Biochemist: What surface does this nanobody cover on its target, a bacterial GP-PDE domain-containing protein?

The target sequence is: MLPSGRFPVMVVAHRGFSGSAPENTMIAFKKGMEAGSDMIELDVRLSKDGEVAVIHDESLERTTSGKGRVIDLTLDELKKLDAGSKFHSSFSGERIPALREVLQLTYGQILVNIELKKGDYGRWTIFDLADRALREVEKVGMVDRVLFSSFDPSVLERLVKVNARIPVAYLYNKPWNFPREVTEGRPFLTLNCRKTVLTRENISRAHQEGIRIGVYTLNTEEEMERFIDLKVDAIITDYPDRLIKILKKKY

The starting nanobody is: ELQLVESGGGLVQAGGSLTVSCAASGDTSRINLMGWSRQAPGKERELVAEINGFGATNYADTVKGRFTISRDNAKNTLYLQMNSLKPEDTAMYYCAAEVLIYGIFILSHWGQGTQVTVSG

Computed backbone of the complex, before any changes:
Amino acid sequence: MLPSGRFPVMVVAHRGFSGSAPENTMIAFKKGMEAGSDMIELDVRLSKDGEVAVIHDESLERTTSGKGRVIDLTLDELKKLDAGSKFHSSFSGERIPALREVLQLTYGQILVNIELKKGDYGRWTIFDLADRALREVEKVGMVDRVLFSSFDPSVLERLVKVNARIPVAYLYNKPWNFPREVTEGRPFLTLNCRKTVLTRENISRAHQEGIRIGVYTLNTEEEMERFIDLKVDAIITDYPDRLIKILKKKY
Amino acid sequence: ELQLVESGGGLVQAGGSLTVSCAASGDTSRINLMGWSRQAPGKERELVAEINGFGATNYADTVKGRFTISRDNAKNTLYLQMNSLKPEDTAMYYCAAEVLIYGIFILSHWGQGTQVTVSG
Repeated sequence: MLPSGRFPVMVVAHRGFSGSAPENTMIAFKKGMEAGSDMIELDVRLSKDGEVAVIHDESLERTTSGKGRVIDLTLDELKKLDAGSKFHSSFSGERIPALREVLQLTYGQILVNIELKKGDYGRWTIFDLADRALREVEKVGMVDRVLFSSFDPSVLERLVKVNARIPVAYLYNKPWNFPREVTEGRPFLTLNCRKTVLTRENISRAHQEGIRIGVYTLNTEEEMERFIDLKVDAIITDYPDRLIKILKKKY
Repeated sequence: ELQLVESGGGLVQAGGSLTVSCAASGDTSRINLMGWSRQAPGKERELVAEINGFGATNYADTVKGRFTISRDNAKNTLYLQMNSLKPEDTAMYYCAAEVLIYGIFILSHWGQGTQVTVSG
């Protein structure tokens, strides 16, 4: 059974339960599901050979045993790297997942937000990333369980033109007062905004136009309570357990 | 509440053309996907065509090339232009709208339907 309708705010595990496990790894996603999240969020990039890898940074050093850029290694080479020890030695042996592995893990269990990262893809493009990510989603049969997000509105437009049923969320981090400043005539119905640019007023204006608002990244109870009171539709957090505790107490 | 009202159905000869329309009123701001489905006597309802807010479309194979879906967002009106009609296209045609809840589509409403009958 998918967790939906429990609360007026969706609980989104940012890169999995990344406060408790190494981000964008299979264990972080498993813990995100175990905590009772409604959705996991993950970041995708292309490997040298055009496979879809789950990792946030363009480079390998912050989260893995590797050096250099994701685009310079094949998927097989990426999967040899340790992606857990830099978080904590007890997670030694965690790997960079392929997107397909995460989709297979989550099938029938939880919703998935796939962030298509801007960046340098060498001979590939962000459109190649989107097309290949969508193909993996289709192969597993998860089109009705996936939300694609990006800071690049053109890649989102491409996805919805390929399949009219695919939900998209436009990521935005600049100040704004009115939704048209963000959407610029594009009919986006879901915006994921940085916490610093959201106000009661612009959230209310978005809702008046049928636009749903996710906020990222809230990790303290104080922030979570504030944005629940502001009526956001989703909270993207490294600590889904904290958020669920607050929501269960309120509702 | 979202309301959908179809119109434009009728009797037409095989090979002819017909346009059906659907006017949406009420809580229209959250509509993402609109479409037409049809149900012939004794058959299950089937998707005919759909269009999202970006203008992207999907068509059933049985109507591709003959039917055109379009949407006037300013008027909240959905159209289905049906050309080269066949007796097999005879059905009740229903308008549907799907609203988006954060990251999930939920089918919110169906119209009452408009009858299209193709003779000959």

Structural biologist: It covers a largely hydrophobic patch of strands, along with neighboring loops and helix ends that carry charged residues. The structures and binding changes here all come from computation, and none is an experimental observation. Numbering is sequential along each chain and follows no antibody scheme.

Biochemist: How does the mutant with Ser29Gln in CDR1 and Asn52Trp in CDR2 fare?

Structural biologist: It is predicted to be deleterious. In the starting design, Ser29 rests against target Glu209, and Asn52 hydrogen-bonds to the backbone of target Val160 and Ala164. The mutant cannot be placed reliably. Tryptophan probably cannot reproduce the small amide's bonds, though either edit could be responsible.

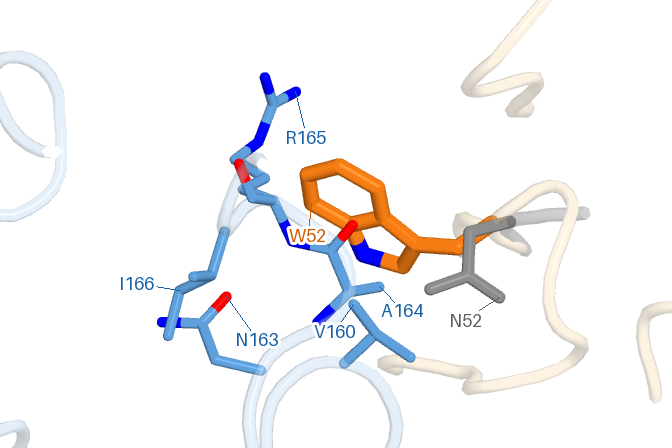
Asn52Trp, overlaid on the earlier pose near target Val160 and Ala164, with the old side chain gray, the new one orange and target residues blue. Throughout, dashed lines are the polar contacts of just the one model drawn; a bond that most other predictions lack is treated as absent in the text.

Biochemist: What about Glu50Ala with Phe54Arg, both in CDR2?

Structural biologist: That pair is also predicted to be deleterious. Glu50 forms a salt bridge with target Arg165, while Phe54 lies against target Glu157, Val160, Pro187 and Phe188. No dependable pose emerges, but removing the acid and putting a charge on a mostly nonpolar patch are both plausible costs.

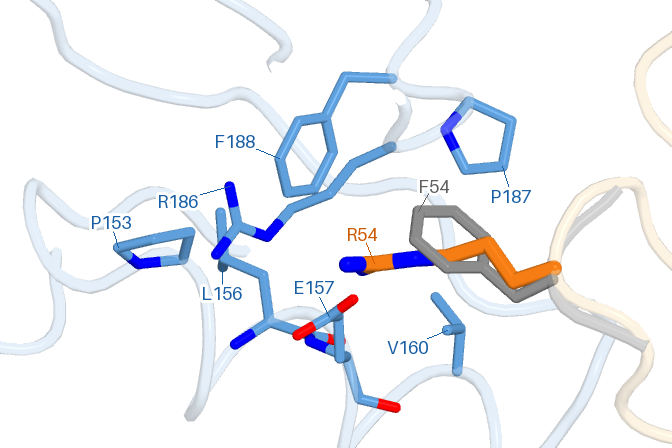
Phe54Arg, overlaid on the earlier pose near target Glu157, Val160, Pro187 and Phe188.

Biochemist: And Leu33Ile in CDR1 with Phe54Tyr?

Structural biologist: The predicted effect is deleterious. Leu33 normally touches target Ala164 and Arg165, and the mutant's contacts are uncertain. Isoleucine branches closer to the backbone and tyrosine adds a hydroxyl, so either might disturb a close fit.

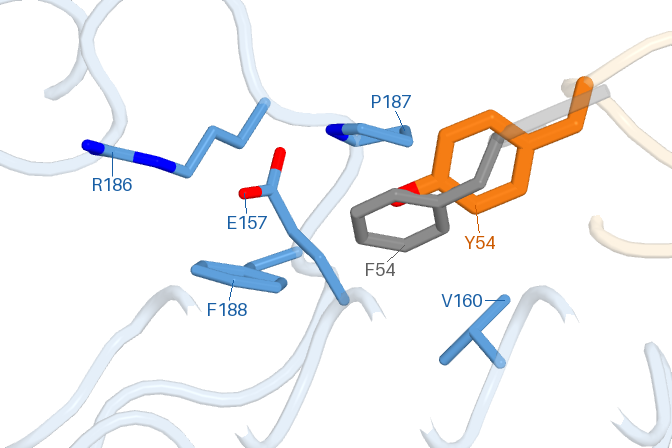
Phe54Tyr beside target Glu157, Val160, Pro187 and Phe188.

Biochemist: What happens with Phe54Leu plus Phe105Tyr in CDR3?

Structural biologist: This mutant is predicted to be deleterious, so the starting design remains the current lead. There, Phe105 leans on target Arg165. The new side chains have no trustworthy placement. Leucine may cover the patch around target Phe188 less fully than a ring does, but this pair alone cannot separate the edits.

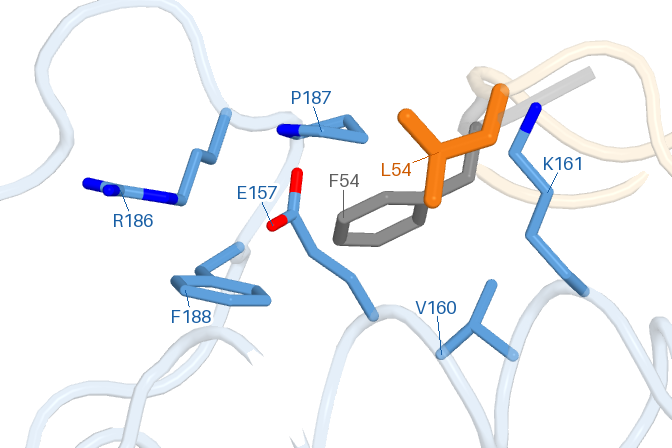
Phe54Leu with target Val160, Pro187 and Phe188.

Biochemist: How about Ala56Gly alone, in CDR2?

Structural biologist: It is predicted to be beneficial and joins the current lead. Ala56 presses against target Lys161 and Ala164, whereas glycine only grazes those two and Val160. The reduced contact does not itself explain the gain. Perhaps losing the methyl relieves crowding or lets the loop bend more comfortably.

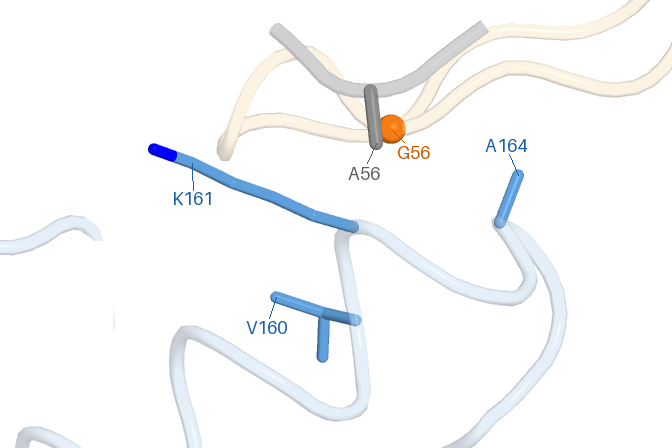
Ala56Gly near target Val160, Lys161 and Ala164.

Biochemist: On that background, what does Gly103Tyr in CDR3 do?

Structural biologist: It comes out as deleterious in the prediction. The tyrosine keeps glycine's backbone hydrogen bond to target Thr190, contacts target Met10, Met39, Leu147, Thr190 and Ala234, and hydrogen-bonds to target Asn192. Binder Ile104 and Phe105 gain contacts too. However, binder Tyr102 loses its contacts with Met39 and Thr190 and its own bond to Asn192. The two tyrosines appear to compete for one site.

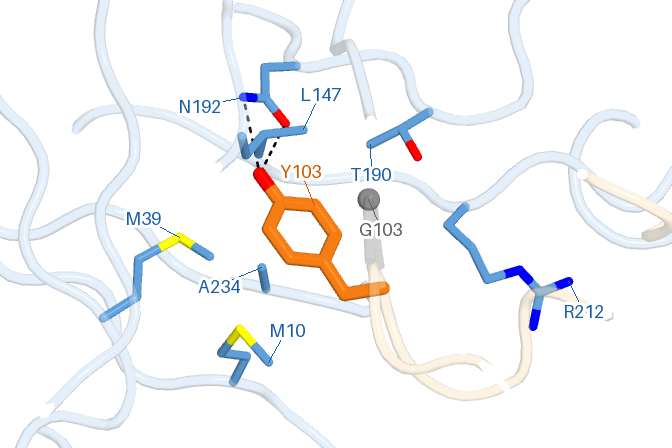
Gly103Tyr among target Met10, Met39, Thr190 and Asn192, with the old binder overlaid on the new pose.

Biochemist: What of Leu100Tyr with Ile101Leu, in the same loop?

Structural biologist: Together they are predicted to be strongly deleterious. In the current lead, Leu100 makes a hydrophobic contact with target Leu189, and Ile101 just brushes target Arg212. The mutant finds no convincing position. Tyrosine may be too large for the leucine's place, although the neighboring edit could also reshape the loop.

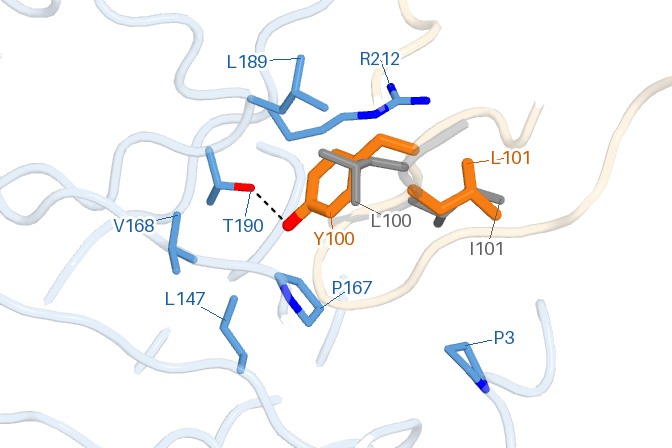
Leu100Tyr and Ile101Leu near target Leu189, Thr190 and Arg212.

Biochemist: And Glu50Tyr with Gly103Trp?

Structural biologist: Again the prediction is strongly deleterious. Tyrosine cannot replace the salt bridge from Glu50 to target Arg165, and tryptophan adds bulk where Gly103 bonds to target Thr190. It might crowd binder Tyr102, but the pose is unresolved and I cannot apportion the damage.

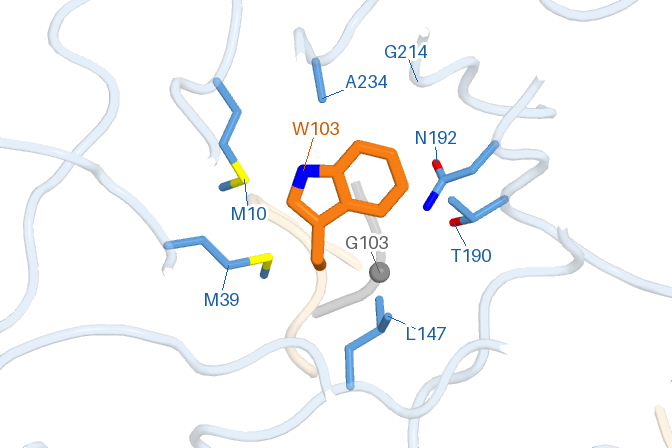
Gly103Trp with target Met10, Met39, Thr190 and Asn192.

Biochemist: What does Asn52His do by itself?

Structural biologist: This single edit is predicted to be strongly deleterious, and it leaves the binding geometry in doubt. Asparagine's partners are backbone atoms of target Val160 and Ala164, which have little freedom to adjust. Histidine can hydrogen-bond too, but its ring probably has an unsuitable size and shape, as may also be true of tryptophan.

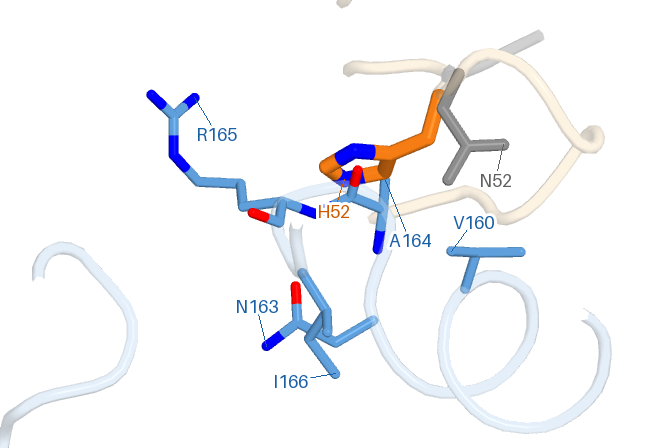
Asn52His, overlaid on the earlier pose near target Val160, Asn163 and Ala164.

Biochemist: And Phe105Tyr by itself?

Structural biologist: Alone it is predicted to be beneficial, so the current lead now carries it with Ala56Gly. Both rings lie against target Arg165 and Pro167, so the contacts offer no clear explanation, though a hydroxyl may suit that partly polar setting. The result points to Phe54Leu as the likely liability in the earlier pair.

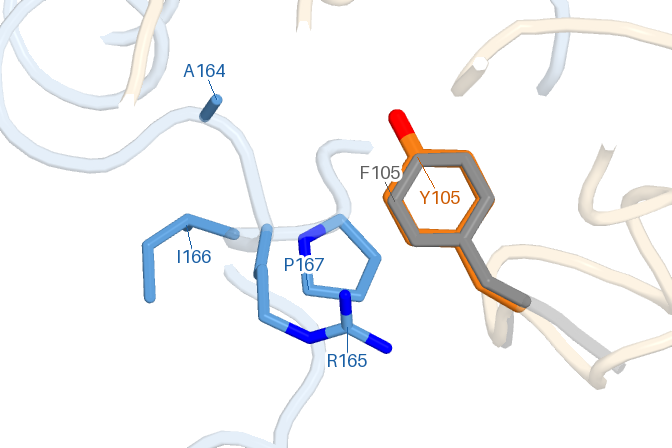
Phe105Tyr beside target Arg165 and Pro167.

Biochemist: How does Glu98Gln in CDR3 compare?

Structural biologist: It is predicted to be deleterious. Glu98 forms a salt bridge with target Arg165, while glutamine hardly makes contact with it. The two side chains are similar in size, which suggests that the negative charge is what matters.

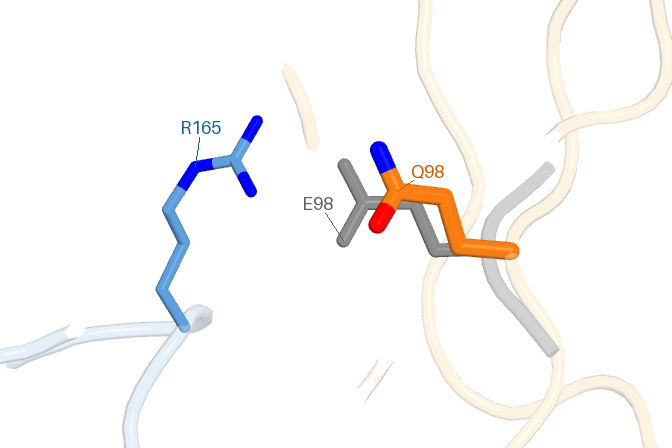
Glu98Gln beside target Arg165.

Biochemist: What about Gly56Asn with Ile106Tyr in CDR3?

Structural biologist: A strongly deleterious effect is predicted. Gly56 skims target Val160, Lys161 and Ala164, and Ile106 has no consistent target contact. The mutant's placement is unreliable. Since glycine outperforms even alanine, asparagine may be too bulky there, though the edits are not separated here.

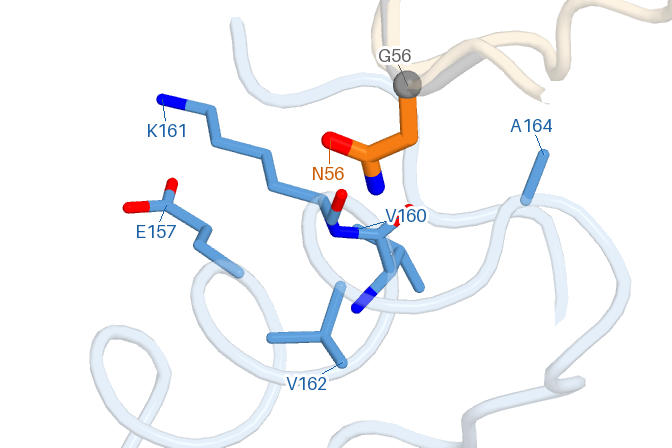
Gly56Asn, overlaid on the earlier pose near target Val160, Lys161 and Ala164.

Biochemist: And Glu98Gly with Ile104Phe, both in CDR3?

Structural biologist: That mutant is predicted to be strongly deleterious as well, with no settled pose. Glycine removes the acid that pairs with target Arg165 and may loosen the loop. Ile104 sits against target Leu111, where a broad, flat ring might fit less well. Either edit or both could contribute.

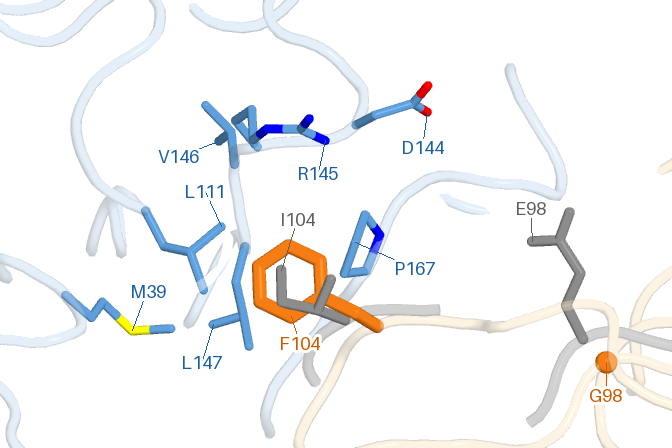
Ile104Phe and Glu98Gly, with target Leu111, Arg145, Val146 and Pro167.

Biochemist: What does Asn32Arg in CDR1 do alongside Ile106Tyr?

Structural biologist: The combination is predicted to be beneficial, and both edits enter the current lead. Asn32 touches target Leu189, whereas the longer arginine hydrogen-bonds to the backbone of target Arg165, despite bringing two positive charges close. Tyr106 also hydrogen-bonds to Arg165, where isoleucine has no lasting contact, and binder Leu100 gains contact with target Arg212. The binder's two glutamates at Arg165 may soften the repulsion. Neither edit can take the credit alone.

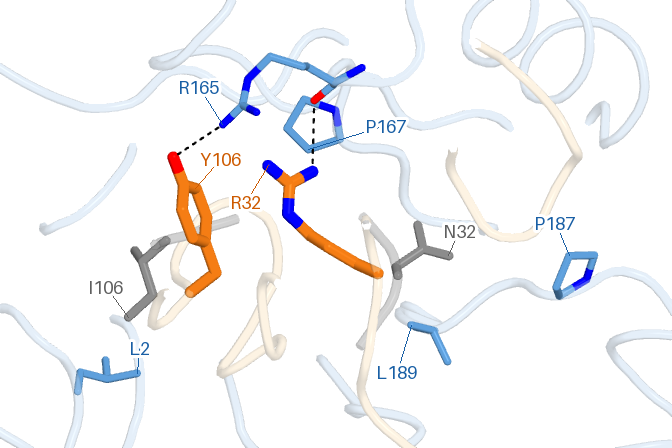
Asn32Arg and Ile106Tyr near target Arg165, Pro167 and Leu189.

Biochemist: How about Tyr105Phe with Leu107Ile, also in CDR3?

Structural biologist: These are predicted to be beneficial, and both are kept. In the lead they modify, Tyr105 has already shifted to target Pro3, Met10 and Leu111. Phenylalanine keeps those contacts and adds target Leu2. This more hydrophobic setting could explain why the hydroxyl helps earlier yet is dispensable now. Neither leucine nor isoleucine at binder position 107 steadily touches the target, but an indirect contribution remains possible.

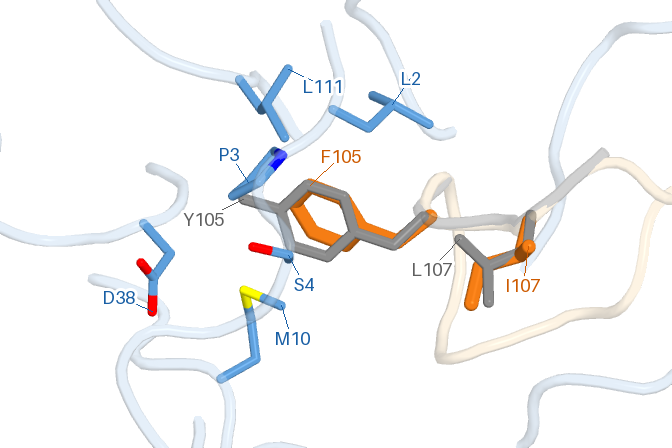
Tyr105Phe and Leu107Ile, with target Leu2, Pro3, Met10 and Leu111.

Biochemist: Which design is best overall?

Structural biologist: The one carrying Asn32Arg, Ala56Gly, Ile106Tyr and Leu107Ile, with position 105 back at phenylalanine. Relative to the start, that set is predicted to be strongly beneficial, and its interface is modelled with confidence.

Its sequence is: ELQLVESGGGLVQAGGSLTVSCAASGDTSRIRLMGWSRQAPGKERELVAEINGFGGTNYADTVKGRFTISRDNAKNTLYLQMNSLKPEDTAMYYCAAEVLIYGIFYISHWGQGTQVTVSG

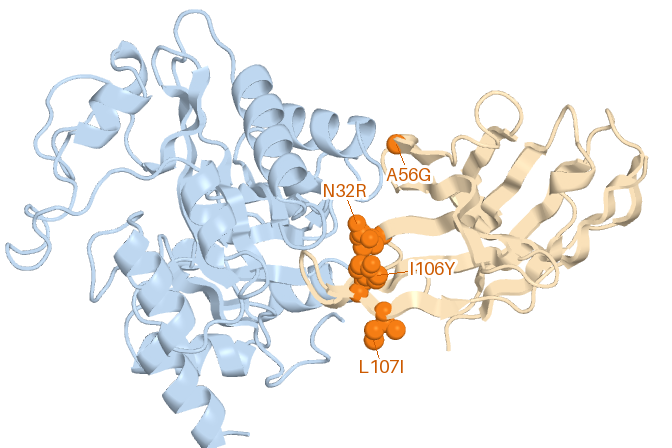
The final complex, with the target pale blue, the binder pale orange and the side chains that differ from the start as orange spheres.

Biochemist: So what does this target want from a binder?

Structural biologist: The predictions favor surrounding target Arg165 with salt bridges from Glu50 and Glu98, packing from Leu33, and hydrogen bonds from Arg32 and Tyr106. In CDR2, they favor the small amide of Asn52 against the target backbone, Phe54 on the patch around target Phe188, and glycine at 56. In CDR3, Leu100, Ile104 and Phe105 supply hydrophobic contacts, while Tyr102 lies on the strands and bonds to target Asn192, with Gly103 apparently leaving it room. The preferred ring at 105 seems to depend on where it settles.

Single edits argue against histidine at binder position 52, losing the charge at 98 and adding bulk at 103. Paired edits argue, less directly, against replacing Glu50 or Phe54 and against larger side chains at 56, 100 or 104.